# Design review: a minibinder for PTS transporter subunit EIIB

The target is PTS transporter subunit EIIB from Motilimonas, possibly a single domain of it.

Target sequence: MIKQLATETIALLGGSDNITEIDHCITRVRIKVADYAKVDFPQLSKEYDSAVKGVVEGSVHLVVNQYKHDFTTGDIATELKALKG

Starting binder: QSAAVAEIKKKADEIKKLSGGDKEYAKEMAEIVDEAEEVAAQEDPETKKILKNSAILAVQIVINKAKKKKKLKNKDKVIKALQMIIKIIKDNL

A model of the two together, with the target as the first chain:
Amino acid sequence: MIKQLATETIALLGGSDNITEIDHCITRVRIKVADYAKVDFPQLSKEYDSAVKGVVEGSVHLVVNQYKHDFTTGDIATELKALKG
Amino acid sequence: QSAAVAEIKKKADEIKKLSGGDKEYAKEMAEIVDEAEEVAAQEDPETKKILKNSAILAVQIVINKAKKKKKLKNKDKVIKALQMIIKIIKDNL
């Protein structure tokens, strides 16, 4: 189901065109977007443990507690990069 | 740079040294320091709390991995230093 989650995540981030970078650390998928207004933070916070703006302009952090899910931040970041193209 | 972040950096350096320069620990410590820096820089209290909890979780994940390793150099000292990083994040960030 990780591919379905990644597809939904791209839409909730405002679509592929709104996403400029995808990276991750141990507990967060770190994304840059062009326009925060296109990001559905409430719905992302339902799909992930949390979704917040980072300090860097355009940054979106998706928090993943790997003990609550069957995927890690690396797993979902890989799928997001593959779908974004 | 906050005094708490500086203290976390010192502990991260100790862990890298204690682990004998293990590349995985070096990468994980760099990520934990980055997460701590982001917590310190965040001005929104609710977002700061979320990032703080995320940073604590990241350190706990590294502790859990360290406990499962049978051949980790200075294992007990590494775990104690990681636990100190959690305390610094909780108390001073």

All structures and binding outcomes here are computed, not measured.

## 1. E28I/T47Y/N64V

The short version for E28I/T47Y/N64V: worse predicted binding. On the binder's helix 3, Tyr47 extends from target Val52 to Lys53, but Val64 cannot make the hydrogen bond Asn64 made to target Tyr67. On helix 2, Ile28 only grazes target Ile26. These losses may outweigh the tyrosine's reach, and the starting design remains the baseline.

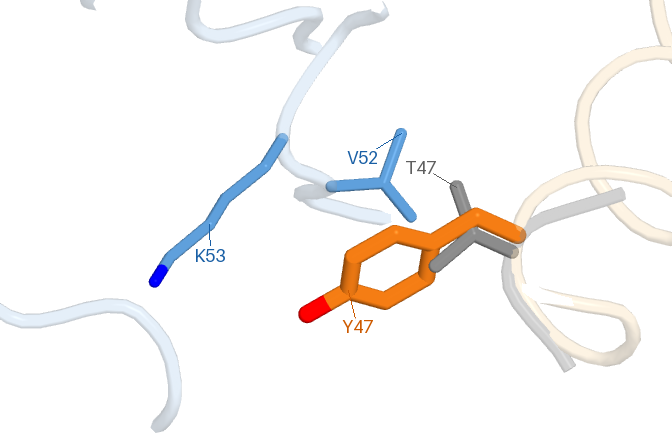
T47Y beside target Val52 and Lys53, with the old side chain gray, the new one orange and target residues blue. These views use one predicted model apiece and draw its polar contacts as dashes; some don't hold up in repeat predictions, and the text doesn't count them.

## 2. E35L/Q42F

In predicted binding, E35L/Q42F is a step backward. Binder Glu35, on helix 2, hydrogen-bonds to target Thr27 and forms a salt bridge with Arg28; leucine can do neither. Phe42, in the binder's loop, adds contact with target Gly54, apparently too little to compensate.

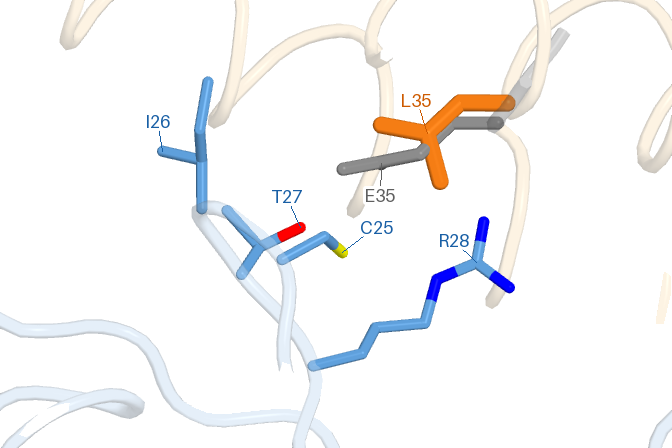
E35L with target Cys25, Ile26, Thr27 and Arg28.

## 3. E38K/T47I/I50V

With E38K/T47I/I50V, the modelled binder holds the target far less firmly. Binder Ile47 and Val50 still meet target Val52. Lys38, however, trades a salt bridge with target Arg28 for positive charge near both Arg28 and Arg30, making repulsion the likeliest cause.

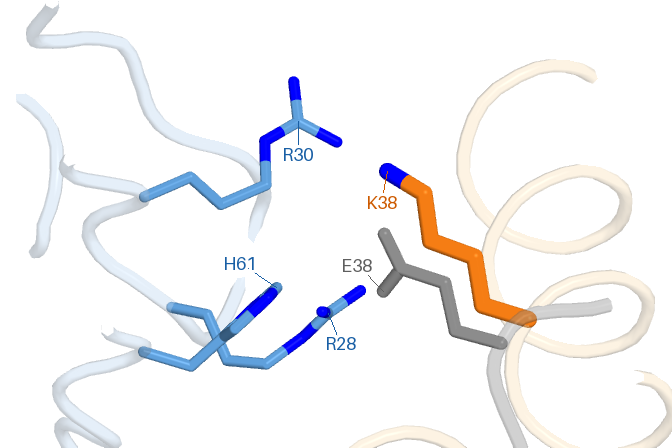
E38K with target Arg28, Arg30 and His61.

## 4. E31L/I50W

For E31L/I50W, the computed outcome is strongly negative for binding. Binder Trp50 spreads beyond target Val52 to Asp49, Ser50 and Val63, while Leu31 keeps its packing but loses the hydrogen bond to target Ile26's backbone. Either the missing bond or the indole's bulk could be responsible.

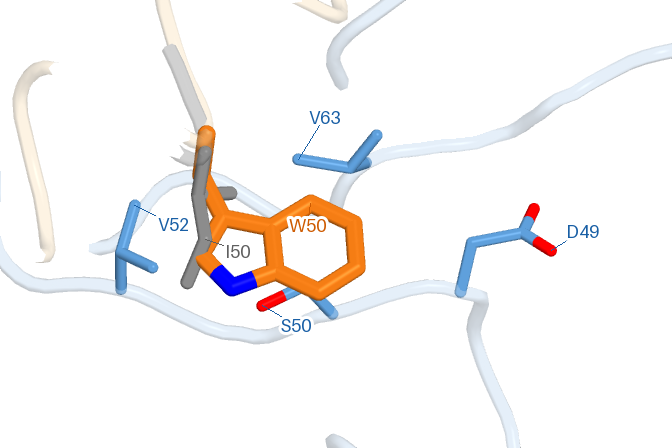
I50W with target Asp49, Ser50, Val52 and Val63.

## 5. T47A/A58K

The T47A/A58K mutant loses much of its predicted affinity. Binder Ala47 scarcely reaches target Val52, and Lys58 puts a long, charged chain where alanine sat against target Ile26. Binder Glu35 also loses its hydrogen bond to target Thr27, suggesting that lysine disturbs the fit around this loop.

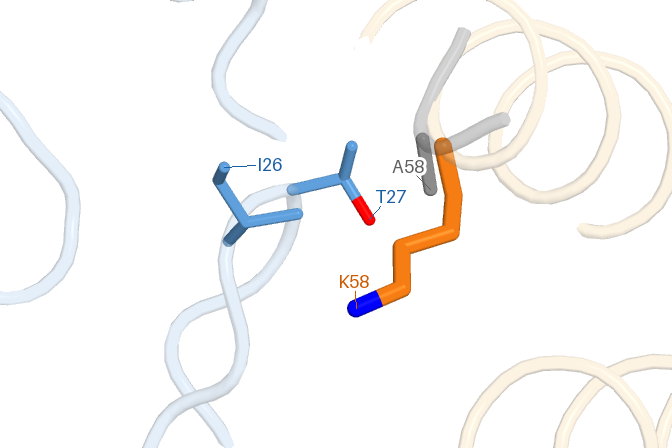
A58K with target Ile26 and Thr27.

## 6. E31D/D34F/V39A

In brief, E31D/D34F/V39A is predicted to bind better, and it becomes the baseline. Binder Asp34 had no lasting contact, whereas Phe34 lies against target Cys25, Arg30 and His61, a plausible setting for an aromatic ring. The shorter Asp31 preserves the bond to target Ile26's backbone, and Ala39 stays off the interface.

Binder Glu35 gains hydrogen bonds along the target's Ile26–Arg28 stretch, although Glu38 gives up its salt bridge. The ring is an attractive explanation, but no mutant isolates it.

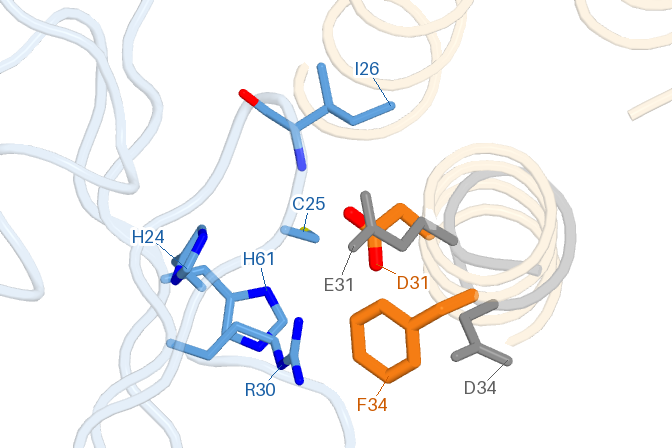
E31D and D34F with target His24, Cys25, Ile26, Arg30 and His61.

## 7. E38A/I61L

In modelled binding, E38A/I61L falls far behind the baseline. Binder Glu38 now rests against target Val55 and His61 and hydrogen-bonds to Val55's backbone, all of which alanine forfeits. On helix 3, Leu61 keeps target Ile26 and Tyr67 but misses Gln66, so side-chain branching may matter too.

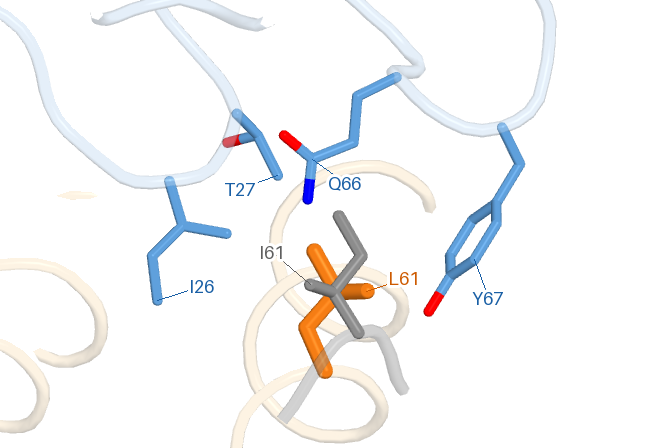
I61L with target Ile26, Thr27, Gln66 and Tyr67.

## 8. A55R/Q60I

With A55R/Q60I, the binder's predicted grip is much weaker. Arg55 on helix 3 brings a positive charge close to target Arg28, which probably repels it. Binder Ile60 loses only a glancing contact with target Tyr67. Helix 2 also sheds packing against target Ile26 and His61.

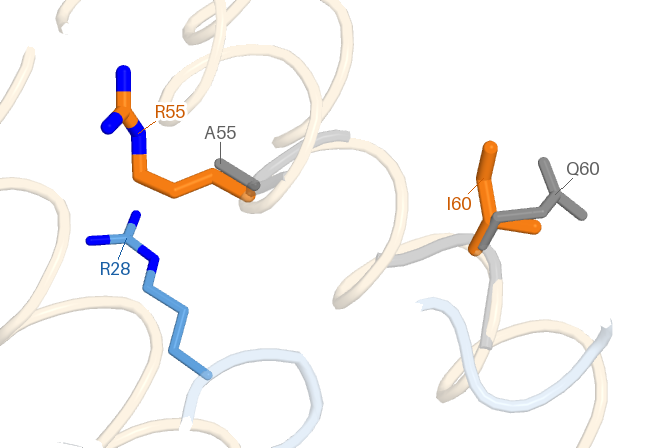
A55R and Q60I with target Arg28.

## 9. E37S/E38Q/K68A

The computed result for E37S/E38Q/K68A is negative for binding. Binder positions 37 and 68 make no stable target contact before or after. Gln38 still lies against target Val55 and His61 but lacks glutamate's charge and its bond to Val55's backbone, the most visible explanation.

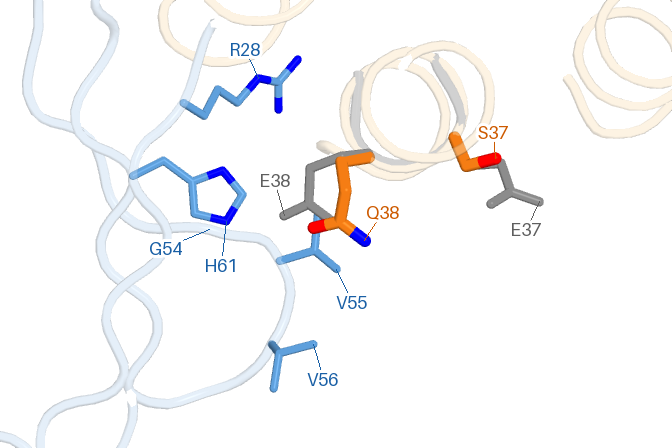
E38Q and E37S with target Arg28, Gly54, Val55, Val56 and His61.

## 10. I32L/I61Y

The I32L/I61Y mutant is expected to lose considerable affinity. Binder Leu32 meets target Ile26 as isoleucine did. Tyr61 also retains Ile26 but loses target Gln66 and Tyr67. Together with the earlier leucine, this suggests that isoleucine's shape suits the space between the target's loop and helix.

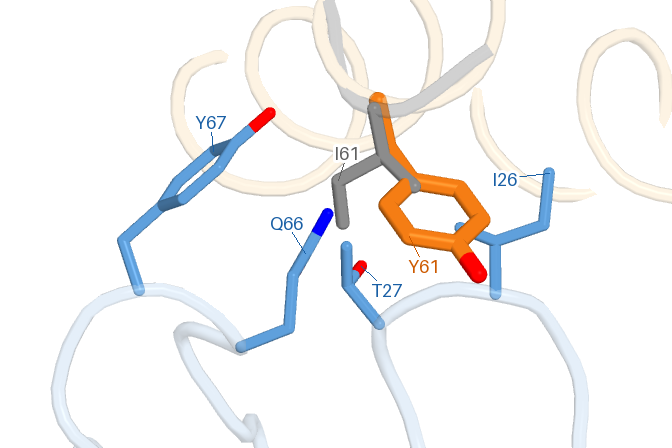
I61Y with target Ile26, Thr27, Gln66 and Tyr67.

## 11. E35Q/Q42N/L57Q

The short version for E35Q/Q42N/L57Q: much worse predicted binding. Binder Gln35 hydrogen-bonds to target Thr27 and Arg28 but loses the salt bridge and the backbone bonds. Gln57 gains a bond to target Asn65 while leaving Tyr67, and Asn42 settles against target Val55. New salt bridges from binder Asp31 and Glu38 do not rescue the mutant.

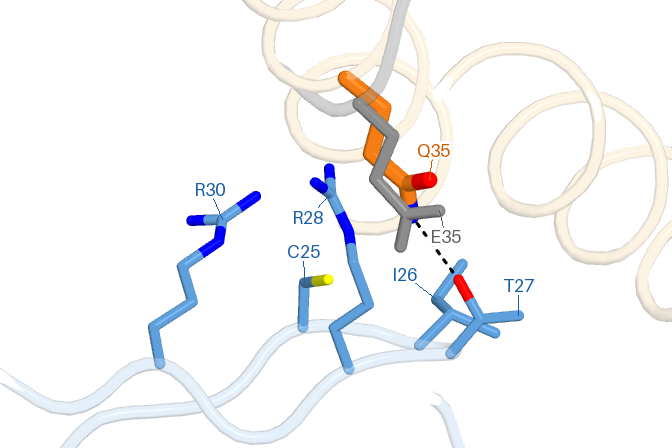
E35Q with target Cys25, Ile26, Thr27, Arg28 and Arg30.

## 12. E35L/L51M/A55L

In predicted binding, E35L/L51M/A55L is a step down from the baseline. Binder Met51 preserves leucine's contacts with target Arg28, and Leu55 finds no steady partner. Leu35 lies against target Cys25 and Arg28 but gives up glutamate's polar network, the probable cost. The contacts do not explain why this mutant suffers less than the one carrying Gln35.

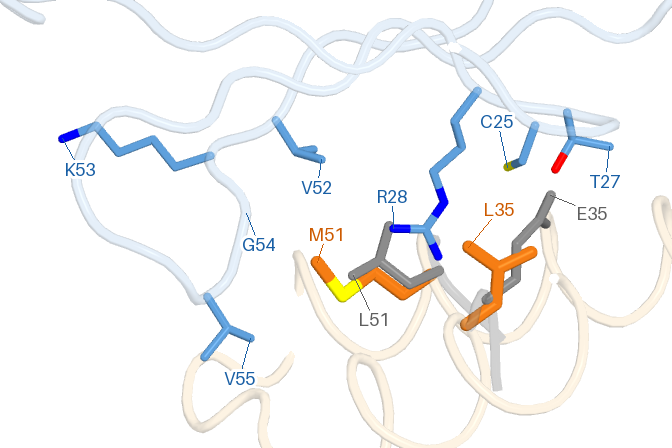
E35L and L51M with target Cys25, Thr27, Arg28, Val52, Lys53, Gly54 and Val55.

## 13. A26V/E28Y

With A26V/E28Y, the modelled binder holds the target more firmly, and both replacements enter the baseline. Binder Val26 makes no lasting target contact. Tyr28 meets target Ile26, as glutamate did, and a ring may cover that hydrophobic side chain better. With the partners unchanged, the contacts cannot settle which replacement helps.

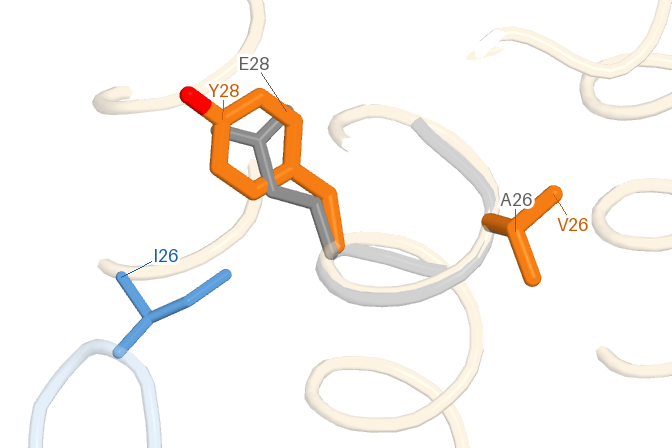
E28Y and A26V with target Ile26.

## 14. K27H/L51I/A58G

For K27H/L51I/A58G, the computed effect on binding is strongly negative. Binder His27 loses a faint contact with target His24, and Ile51 loses the backbone hydrogen bond to target Arg28. Gly58 removes the methyl group that met target Ile26 and may also loosen helix 3. Binder Tyr28 and Phe34 lose packing as well.

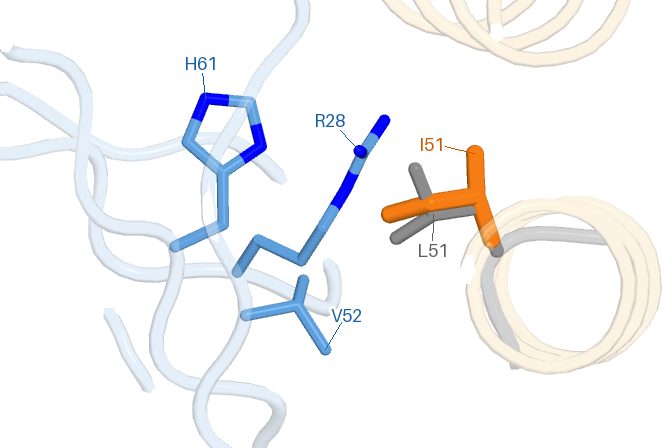
L51I with target Arg28, Val52 and His61.

## 15. L51I/L57A/V62P

The L51I/L57A/V62P mutant drops sharply in predicted affinity. Binder Ile51 reaches target Val52 but again lacks the backbone bond to Arg28. Ala57 is too short to span target Thr27, Asn65 and Tyr67 as leucine did. Pro62 probably distorts helix 3, so the loss says little about any one position.

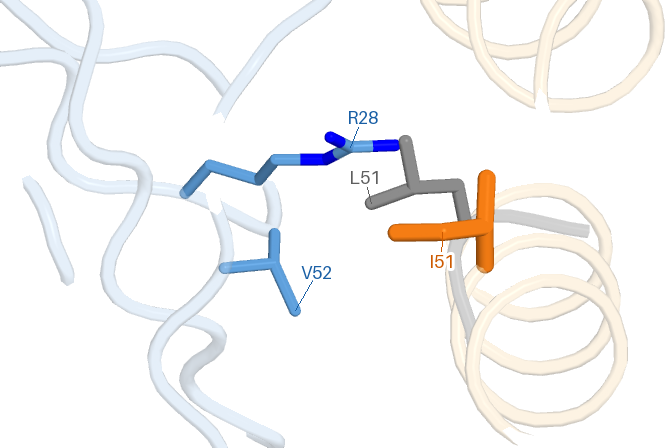
L51I with target Arg28 and Val52.

## 16. D31E/A58I

In short, D31E/A58I is expected to bind far worse. Binder Glu31, the starting residue, makes the same contacts as aspartate. Ile58 adds target Thr27 to its contact with Ile26, but binder Glu35 loses its bonds to the backbone of both. The extra bulk may push this target loop away from helix 2.

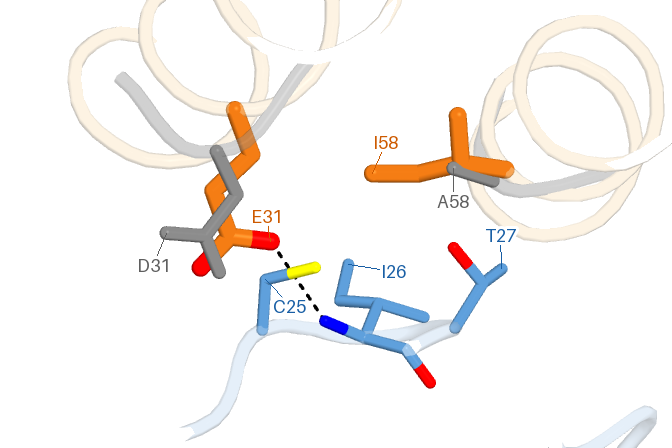
D31E and A58I with target Cys25, Ile26 and Thr27.

## 17. E35D/L51F

In modelled binding, E35D/L51F is a large step backward. Binder Asp35 keeps the salt bridge to target Arg28 but loses the hydrogen bonds to Ile26 and Thr27, suggesting that reach matters alongside charge. Phe51 adds target Val52 and His61 but loses the backbone bond to Arg28, while binder Phe34 leaves target Cys25 and His61.

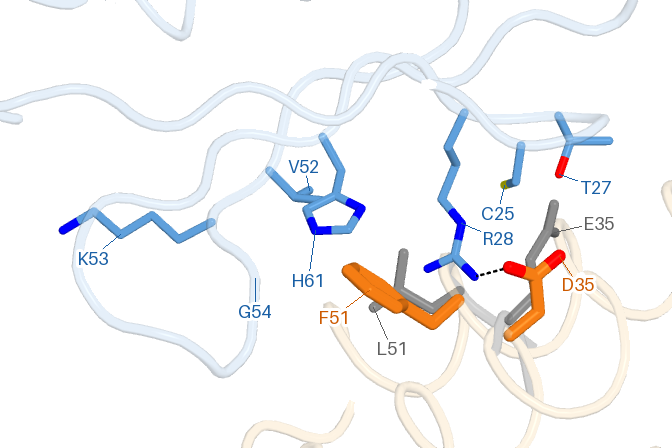
E35D and L51F with target Cys25, Thr27, Arg28, Val52, Lys53, Gly54 and His61.

## 18. S54R/A55E

With S54R/A55E, the binder's predicted hold is far weaker, and no reliable bound arrangement emerges. In the baseline, binder Ser54 hydrogen-bonds to target Thr27 and Arg28 and rests against Val63, while Ala55 just brushes Arg28. Arginine may be too large and too positive for serine's place, but there are no trustworthy new contacts to confirm this.

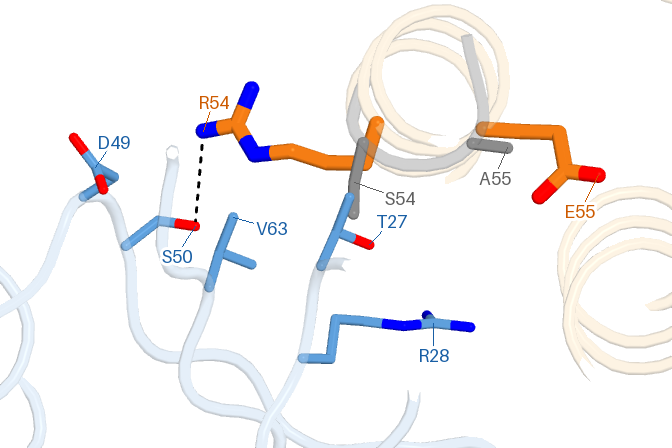
S54R and A55E with target Thr27, Arg28, Asp49, Ser50 and Val63.

## The best design

The best design is mutant 13, carrying A26V/E28Y/E31D/D34F/V39A. It is predicted to bind far better than the starting binder, with a confidently modelled interface.

Final binder: QSAAVAEIKKKADEIKKLSGGDKEYVKYMADIVFEAEEAAAQEDPETKKILKNSAILAVQIVINKAKKKKKLKNKDKVIKALQMIIKIIKDNL

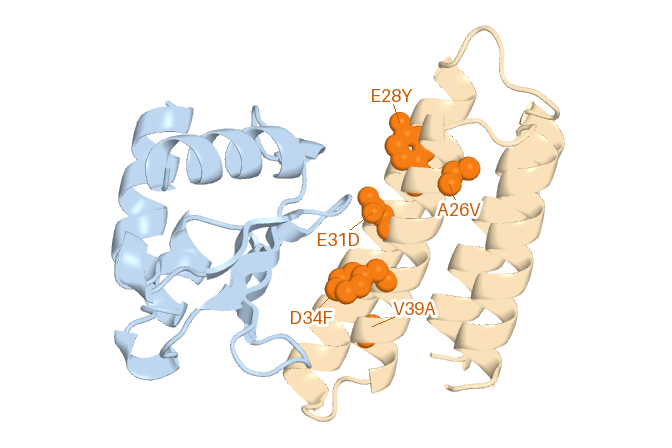
The final complex, with the target pale blue, the binder pale orange and side chains that differ from the start as orange spheres.

## What this target wants from a binder

The predictions favor a close fit around the target's Cys25–Thr27 loop and neighboring Arg28. Because every mutant combines replacements, these preferences are inferences.

On binder helix 2, they favor Glu35 for its charge and reach, Asp31 as a hydrogen-bond acceptor for target Ile26's backbone, and Glu38 against target Val55. Aromatics appear in both improvements: Phe34 against target Cys25, Arg30 and His61, and Tyr28 joining Ile32 against target Ile26.

On binder helix 3, they favor small residues at 54, 55 and 58, with Ser54 bonding to target Thr27 and Arg28. Leu51 lies against target Arg28, and Thr47 and Ile50 cover target Val52. Leu57 and Ile61 supply aliphatic packing on target Tyr67, to which binder Asn64 adds a hydrogen bond.

The predictions disfavor positive charge near target Arg28 and Arg30, shortening or neutralizing binder Glu35, swapping Ala58 for glycine or a bulky residue, and proline within helix 3. Extra contact is a poor guide when it comes at the expense of hydrogen bonds to the target loop.